Designing a nanobody against a transcriptional regulator

How does a binder grip an acidic surface whose carboxylates and exposed backbone groups are already well served by water? This is the problem posed by the target, a transcriptional regulator or one domain of it, at a site where loops rich in proline and glycine border short strands.

Target sequence: MSIKPGSIVEMLELGPEPIDPKLALYYAPGTQHRVIGYDPVTWEVELINPDNGSEDPGDGVTFFPGEYKLIVE

Starting nanobody: EVQLVESGGGLVQPGGSLTLSCAASGSSISLYRMAWYRQAPGKKRELVAGITRDGTAVYMDSVKGRFTISRDNAKNSVYLQMNSLRAEDTAVYYCTAGTRYRSWFTGKGYWGQGTLVTVSS

Backbone model:
Amino acid sequence: MSIKPGSIVEMLELGPEPIDPKLALYYAPGTQHRVIGYDPVTWEVELINPDNGSEDPGDGVTFFPGEYKLIVE
Amino acid sequence: EVQLVESGGGLVQPGGSLTLSCAASGSSISLYRMAWYRQAPGKKRELVAGITRDGTAVYMDSVKGRFTISRDNAKNSVYLQMNSLRAEDTAVYYCTAGTRYRSWFTGKGYWGQGTLVTVSS
């Protein structure tokens, strides 16, 4: 997988890890989002949290393998 | 809100084994993804192994087949079994807990103080 900051992912069904219901709506399946961070060992991605709009590492929301698919590298 | 205390570090010869333990308090680890990180002198902190809430494990390439992460939610503890140890495994090992909002790979998770593992002949 060639994910890096700036990549675009499309959301799939979220797994069981809890998420704020308003954020679940924002990240609903089929929506597309720009990656602001990723971990190449776990393949977890960090997406912008609309509540703060920040691209600083750690300010976003993390998603796991199977919850997204890569659209644009 | 979760406190993590690592133990089990020490001096071991190459090829030896150690088991690290991470005791959690203040909150149940059943709420968290758990991980072990390590940091050698002069190097960046790196993920060693992670384990999901339901027990699915991932490992960095250099430790696959030698290290095993496990969790025991009933004992509120996480373990790292380290076998076939090498000099390059020498580091301070940290237990960490994370969520979608406090990810360990961004450094925002909950962290223990670390336990030193030295692999030397």

All structures and binding effects described here are computed predictions, not experimental measurements. Residues are numbered sequentially along each chain, without an antibody numbering scheme. Each design mutates the incumbent, the best nanobody so far, and is compared with it.

1. What does Arg100His/Phe105Tyr, in CDR3, do to the starting nanobody? Result: It is predicted to bind much more weakly, so the start remains the incumbent. Binder Arg100 forms a salt bridge with target Glu67 and hydrogen bonds to the backbone of target Glu17, Pro18 and Thr62, while binder Phe105 rests against the strand around target Tyr38. The variant cannot be placed reliably, and the two mutations' effects cannot be separated.

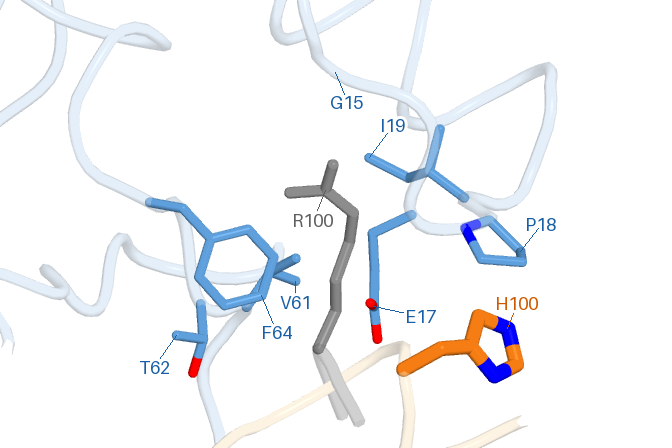
Arg100His is overlaid on the incumbent's pose, with the old side chain gray, the new one orange, and target residues including Glu17, Pro18 and Thr62 blue. The close-ups each come from a single predicted structure, whose polar contacts are dashed; the text goes by what most predictions agree on, which may be fewer bonds.

2. How does Arg53Ile/Lys108Arg fare? Result: It outperforms in silico and becomes the incumbent. In CDR2, Ile53 lies against target Glu17, whereas Arg53 lies against Pro18. In CDR3, Arg108 keeps lysine's salt bridge to target Asp59 and adds hydrogen bonds to the backbone of Pro57 and Gly58. Binder Arg33 also gains bonds to target Glu17 and Thr62. Arginine's broad array of donors plausibly suits the Asp59 loop, though neither mutation is tested alone.

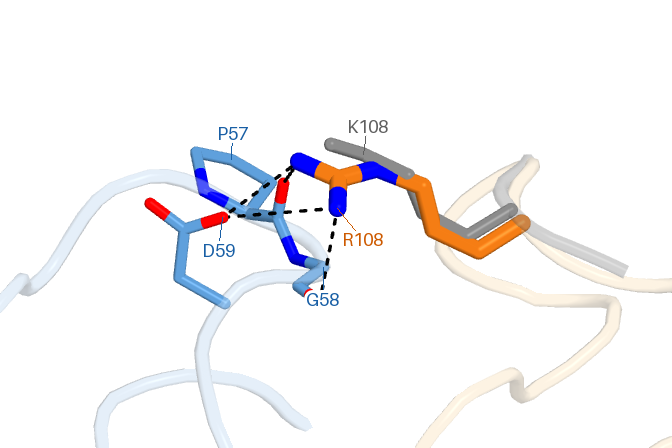
Lys108Arg is shown beside target Pro57, Gly58 and Asp59.

3. What follows from Phe105Asn? Result: The modelled interaction gets weaker, and Phe105 stays. Its ring covers target Gly37, Tyr38, Asp39, Glu44 and Thr62, whereas asparagine only hydrogen bonds to Asp39. That polar link apparently cannot repay the lost packing.

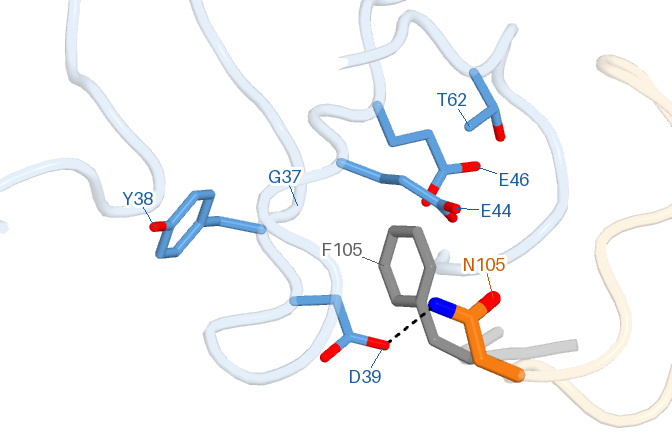
Phe105Asn is shown with target Tyr38, Asp39 and Glu44.

4. How does Arg100Met compare with the incumbent? Result: It is far less likely to bind, by the model, and is discarded. No dependable binding geometry emerges. Methionine is long and flexible, but it has neither the charge to pair with target Glu67 nor the donors to bond with the target's backbone, which probably explains the loss.

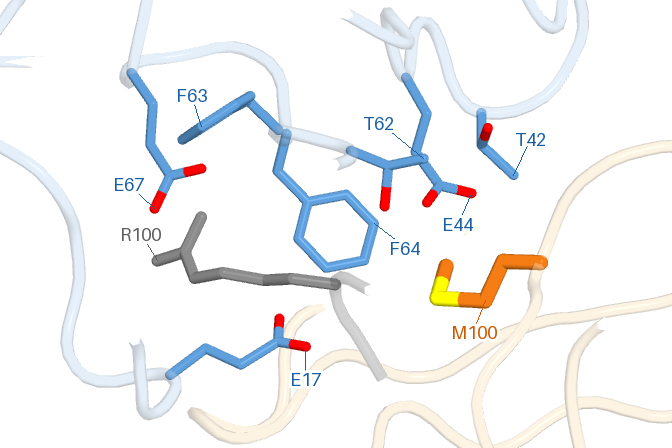
Arg100Met is overlaid on the incumbent's pose near target Glu17, Thr62 and Glu67.

5. What is the effect of Tyr101Ala, in CDR3? Result: The predicted effect is negative, so tyrosine is retained. It hydrogen bonds to the backbone of target Asp20 and nestles against Leu23 and Val61, while alanine merely grazes target Gly58 and Gly60. The ring, the hydroxyl or both seem to matter.

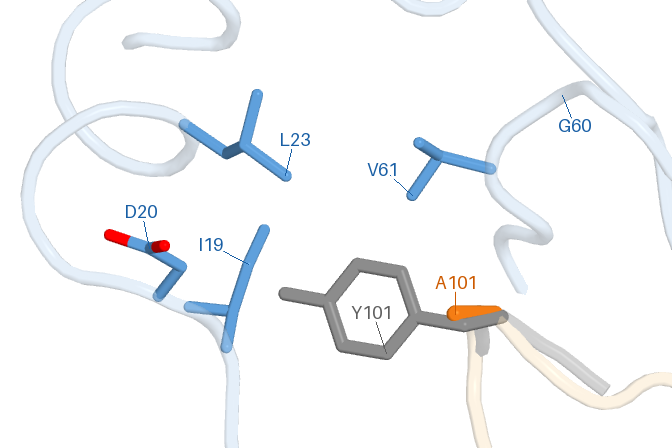
Tyr101Ala appears with target Asp20, Leu23 and Val61.

6. What happens with Thr106Ser/Arg108Leu? Result: The design underperforms badly in silico, and neither mutation is kept. In the incumbent, both positions touch target Gly58, and Arg108 also bonds to that loop's backbone and to Asp59. The model finds no convincing placement for the variant. Leucine's inability to make those bonds is a likely cause, but serine may contribute.

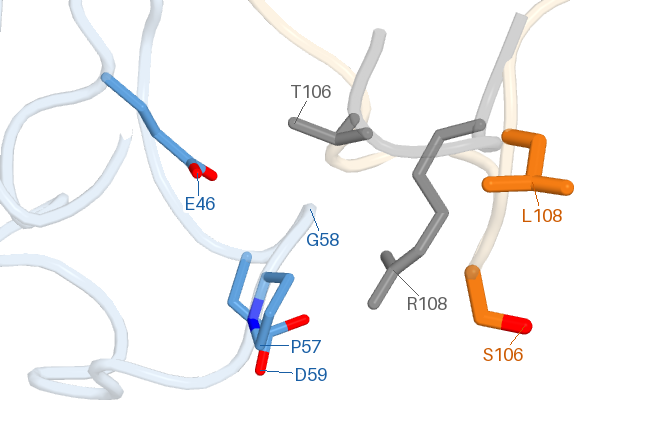
Thr106Ser/Arg108Leu is overlaid on the incumbent's pose beside target Glu46, Pro57, Gly58 and Asp59.

7. Where does Phe105His leave the nanobody? Result: It is predicted to bind more weakly, and the incumbent stands. The variant's position on the target is uncertain. Histidine is aromatic but smaller and more polar, so it may be a poor substitute for phenylalanine across target Gly37, Tyr38 and Asp39.

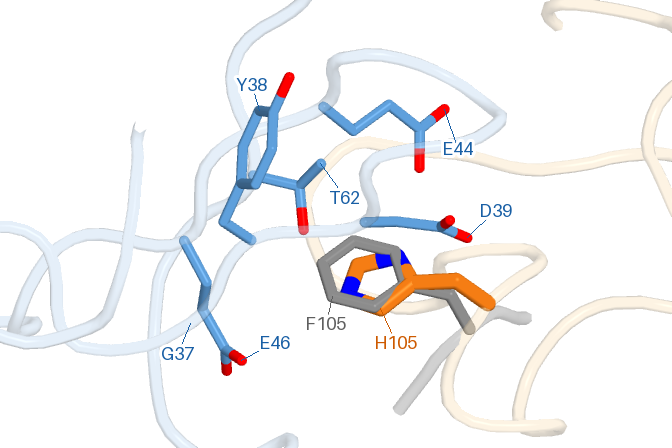
Phe105His is drawn with target Gly37, Tyr38 and Asp39.

8. What does Leu31Phe/Arg33Ser do in CDR1? Result: The modelled interaction weakens, and the pair is dropped. Either side chain at binder position 31 only brushes target Pro18. Binder Arg33, however, forms salt bridges with target Glu17 and Glu44, hydrogen bonds to Thr62 and leans on Phe64; serine keeps just a faint touch on Phe64. This points to Arg33Ser as the cause, without isolating it.

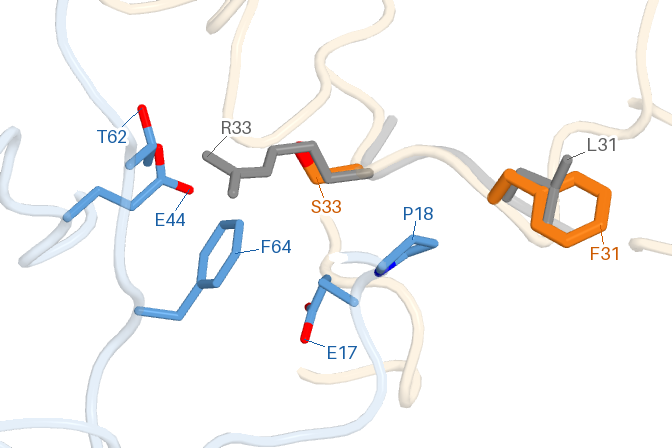
Leu31Phe/Arg33Ser is shown with target Glu17, Pro18, Glu44, Thr62 and Phe64.

9. How does the model respond to Arg100Ser? Result: The predicted effect is strongly negative, and arginine stays. The serine variant has no trustworthy pose. Although serine can donate a hydrogen bond, it is uncharged and presumably too short to replace arginine's reach to target Glu67 or its packing against Ile19, Val61 and Phe63.

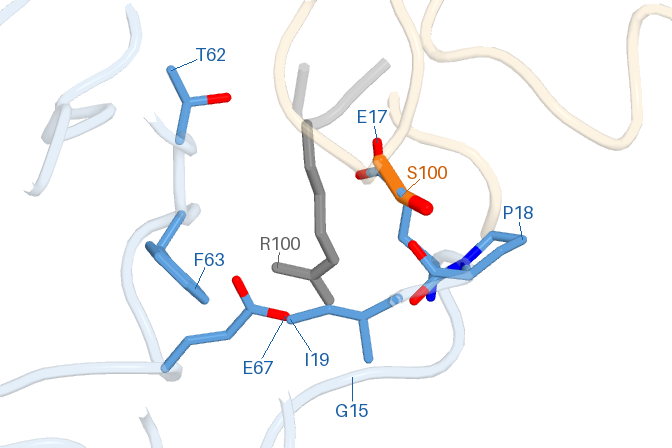
Arg100Ser is overlaid on the incumbent's pose among target Ile19, Phe63 and Glu67.

10. What comes of Thr52Arg, in CDR2? Result: The design is predicted to bind more tightly and takes over as incumbent. Arginine preserves threonine's contact with target Phe64 and adds a hydrogen bond to the backbone of Pro65. Binder Leu31 and Ile53 also settle against target Pro18 and Pro16, respectively. Greater reach and a positive charge near an acidic surface may both help.

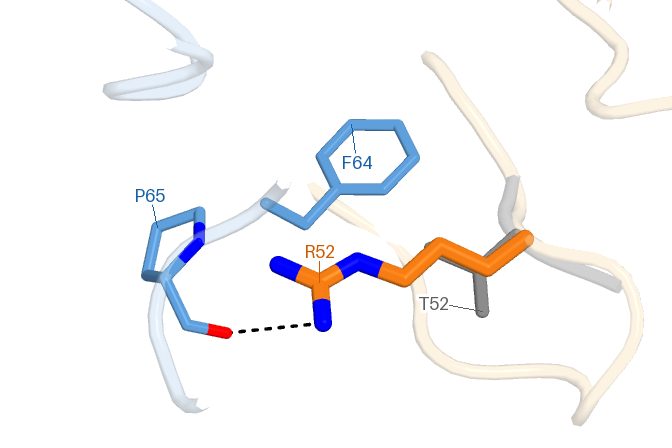
Thr52Arg appears beside target Phe64 and Pro65.

11. How does Thr106Trp perform? Result: It is less likely to bind, by the model, and is set aside. Threonine touches target Gly58; tryptophan also reaches Gly37, Glu46 and Pro57, hydrogen bonding to Glu46. However, binder Phe105 loses target Gly37, and the new contacts of binder Leu31 and Ile53 disappear. The bulky ring may gain its contacts at the expense of the wider fit.

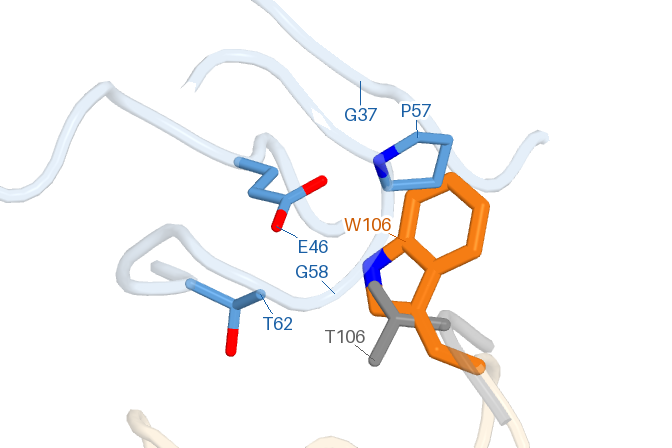
Thr106Trp is shown with target Gly37, Glu46, Pro57 and Gly58.

12. What does Trp104Val change in CDR3? Result: The predicted effect is positive, making this the incumbent. Tryptophan contacts target Phe64, while valine has no lasting contact with the target. Elsewhere, binder Arg33 gains packing with target Glu17 and a hydrogen bond to the Thr62 backbone, and binder Phe105 reaches target Val45. The benefit seems indirect, perhaps because less bulk lets neighbors seat better.

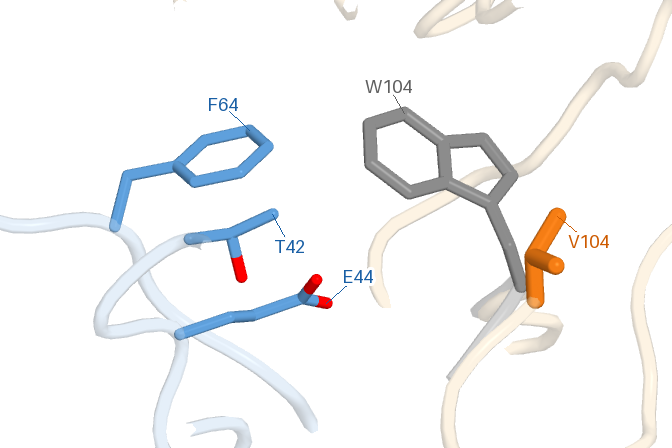
Trp104Val is drawn with target Thr42, Glu44 and Phe64.

13. With Val104 in the binder, what does Thr106Trp do? Result: The modelled interaction gets much weaker, so Thr106 remains. Threonine here touches target Glu46 and Gly58. Tryptophan again adds Gly37, Pro57 and a hydrogen bond to Glu46, but binder Phe105 again loses target Gly37, and binder Ser103 loses its hold on target Glu44 and Thr62. Crowding within CDR3 would fit both tryptophan designs.

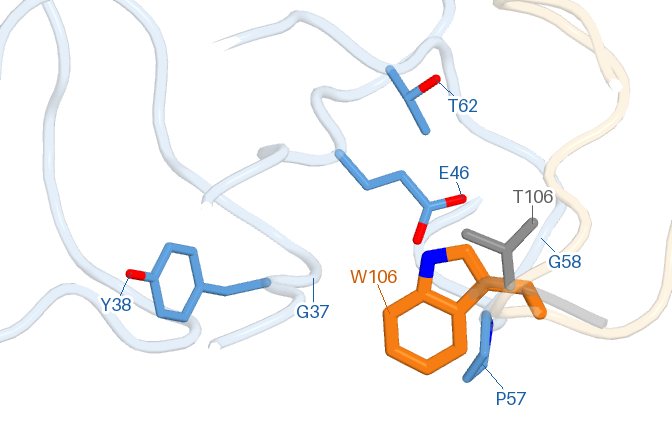
Thr106Trp appears with target Gly37, Glu46, Gly58 and Thr62.

14. How does Arg108Tyr measure up? Result: It is predicted to bind far more weakly and is not kept. Tyrosine still lies against target Gly58 but lacks the salt bridge to Asp59 and the hydrogen bonds to the Pro57 and Gly58 backbone. Packing alone appears insufficient at this loop.

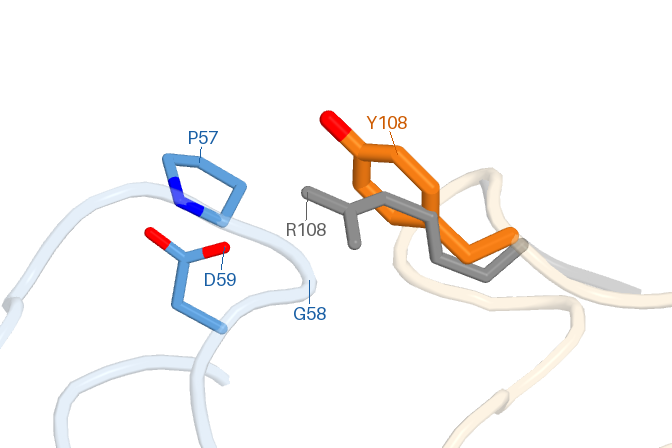
Arg108Tyr is shown beside target Pro57, Gly58 and Asp59.

15. What is the consequence of Ile53Thr? Result: The design underperforms in silico, leaving Ile53 in place. Isoleucine spans target Pro16 and Glu17, whereas threonine meets only Glu17, and binder Phe105 loses target Val45. The larger nonpolar side chain probably suits the proline ring better.

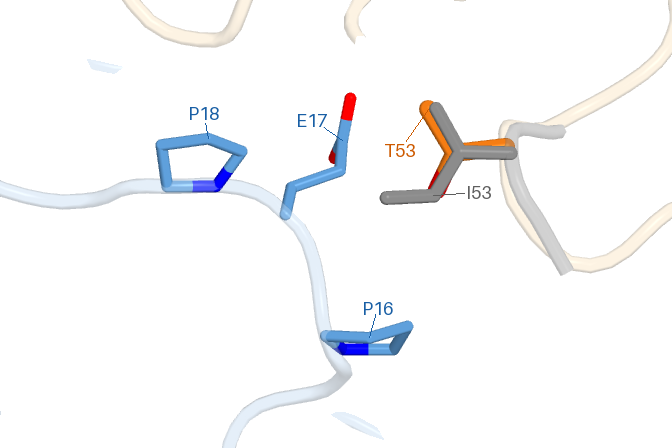
Ile53Thr is drawn with target Pro16, Glu17 and Pro18.

16. What does the model make of Arg100Val? Result: It rates binding as much less likely, and the incumbent is unchanged. No reliable complex is obtained. Short, nonpolar valine cannot reproduce arginine's bonds to target Glu67 or to the Glu17 and Pro18 backbone. Together, the replacements here suggest a need for length, charge and donors in one side chain.

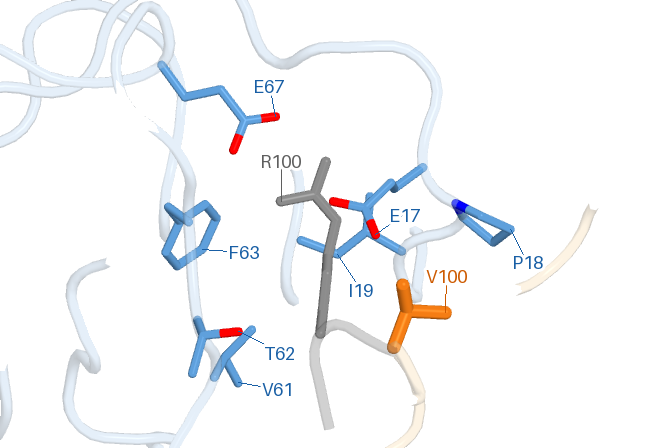
Arg100Val is overlaid on the incumbent's pose near target Glu17, Pro18 and Glu67.

17. How does Phe105Val turn out? Result: Weaker binding is predicted, and phenylalanine is retained. Of the target patch under the ring, valine reaches only Asp39. Binder Arg52 gains salt bridges to target Glu17 and Glu67, while binder Arg33 loses Glu17. As with asparagine and histidine, the likely shortfall is the lack of a broad nonpolar face.

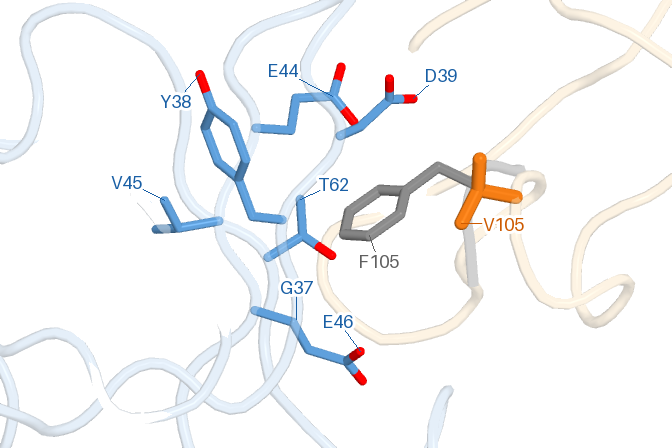
Phe105Val appears with target Tyr38, Asp39, Glu44 and Val45.

The best design overall is design 12, which carries Thr52Arg/Arg53Ile/Trp104Val/Lys108Arg. It far outperforms the start in silico, and its interface is predicted with confidence.

Final nanobody: EVQLVESGGGLVQPGGSLTLSCAASGSSISLYRMAWYRQAPGKKRELVAGIRIDGTAVYMDSVKGRFTISRDNAKNSVYLQMNSLRAEDTAVYYCTAGTRYRSVFTGRGYWGQGTLVTVSS

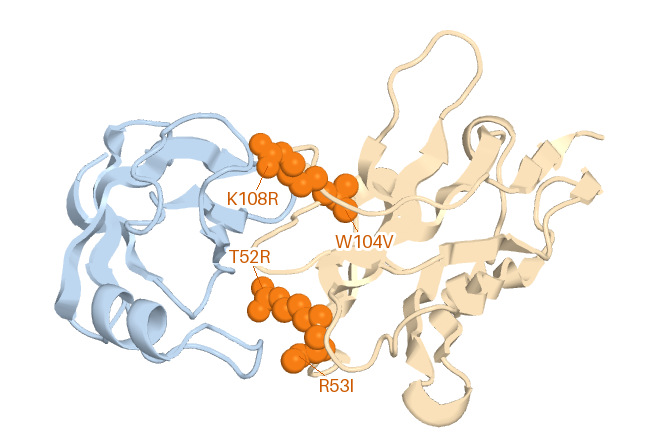
The final complex shows the target in pale blue and the binder in pale orange, with side chains that differ from the start as orange spheres.

The predictions favor arginines that engage both the target's carboxylates and its backbone. Binder Arg100 pairs with target Glu67, binder Arg108 with target Asp59 and, on less direct evidence, binder Arg33 with target Glu17 and Glu44. Arginine is also preferred at binder position 52, against target Phe64, although its hydrogen bond to Pro65 is absent from the final model.

Around these charges, the predictions favor well-fitted packing: binder Phe105 across the target's strands, binder Tyr101 against target Leu23 and Val61, and binder Ile53 against target Pro16. They disfavor neutral replacements for the anchoring arginines, smaller side chains at binder positions 53, 101 and 105, and tryptophan at 104 or 106, where valine and threonine, respectively, seem to leave their neighbors room to fit.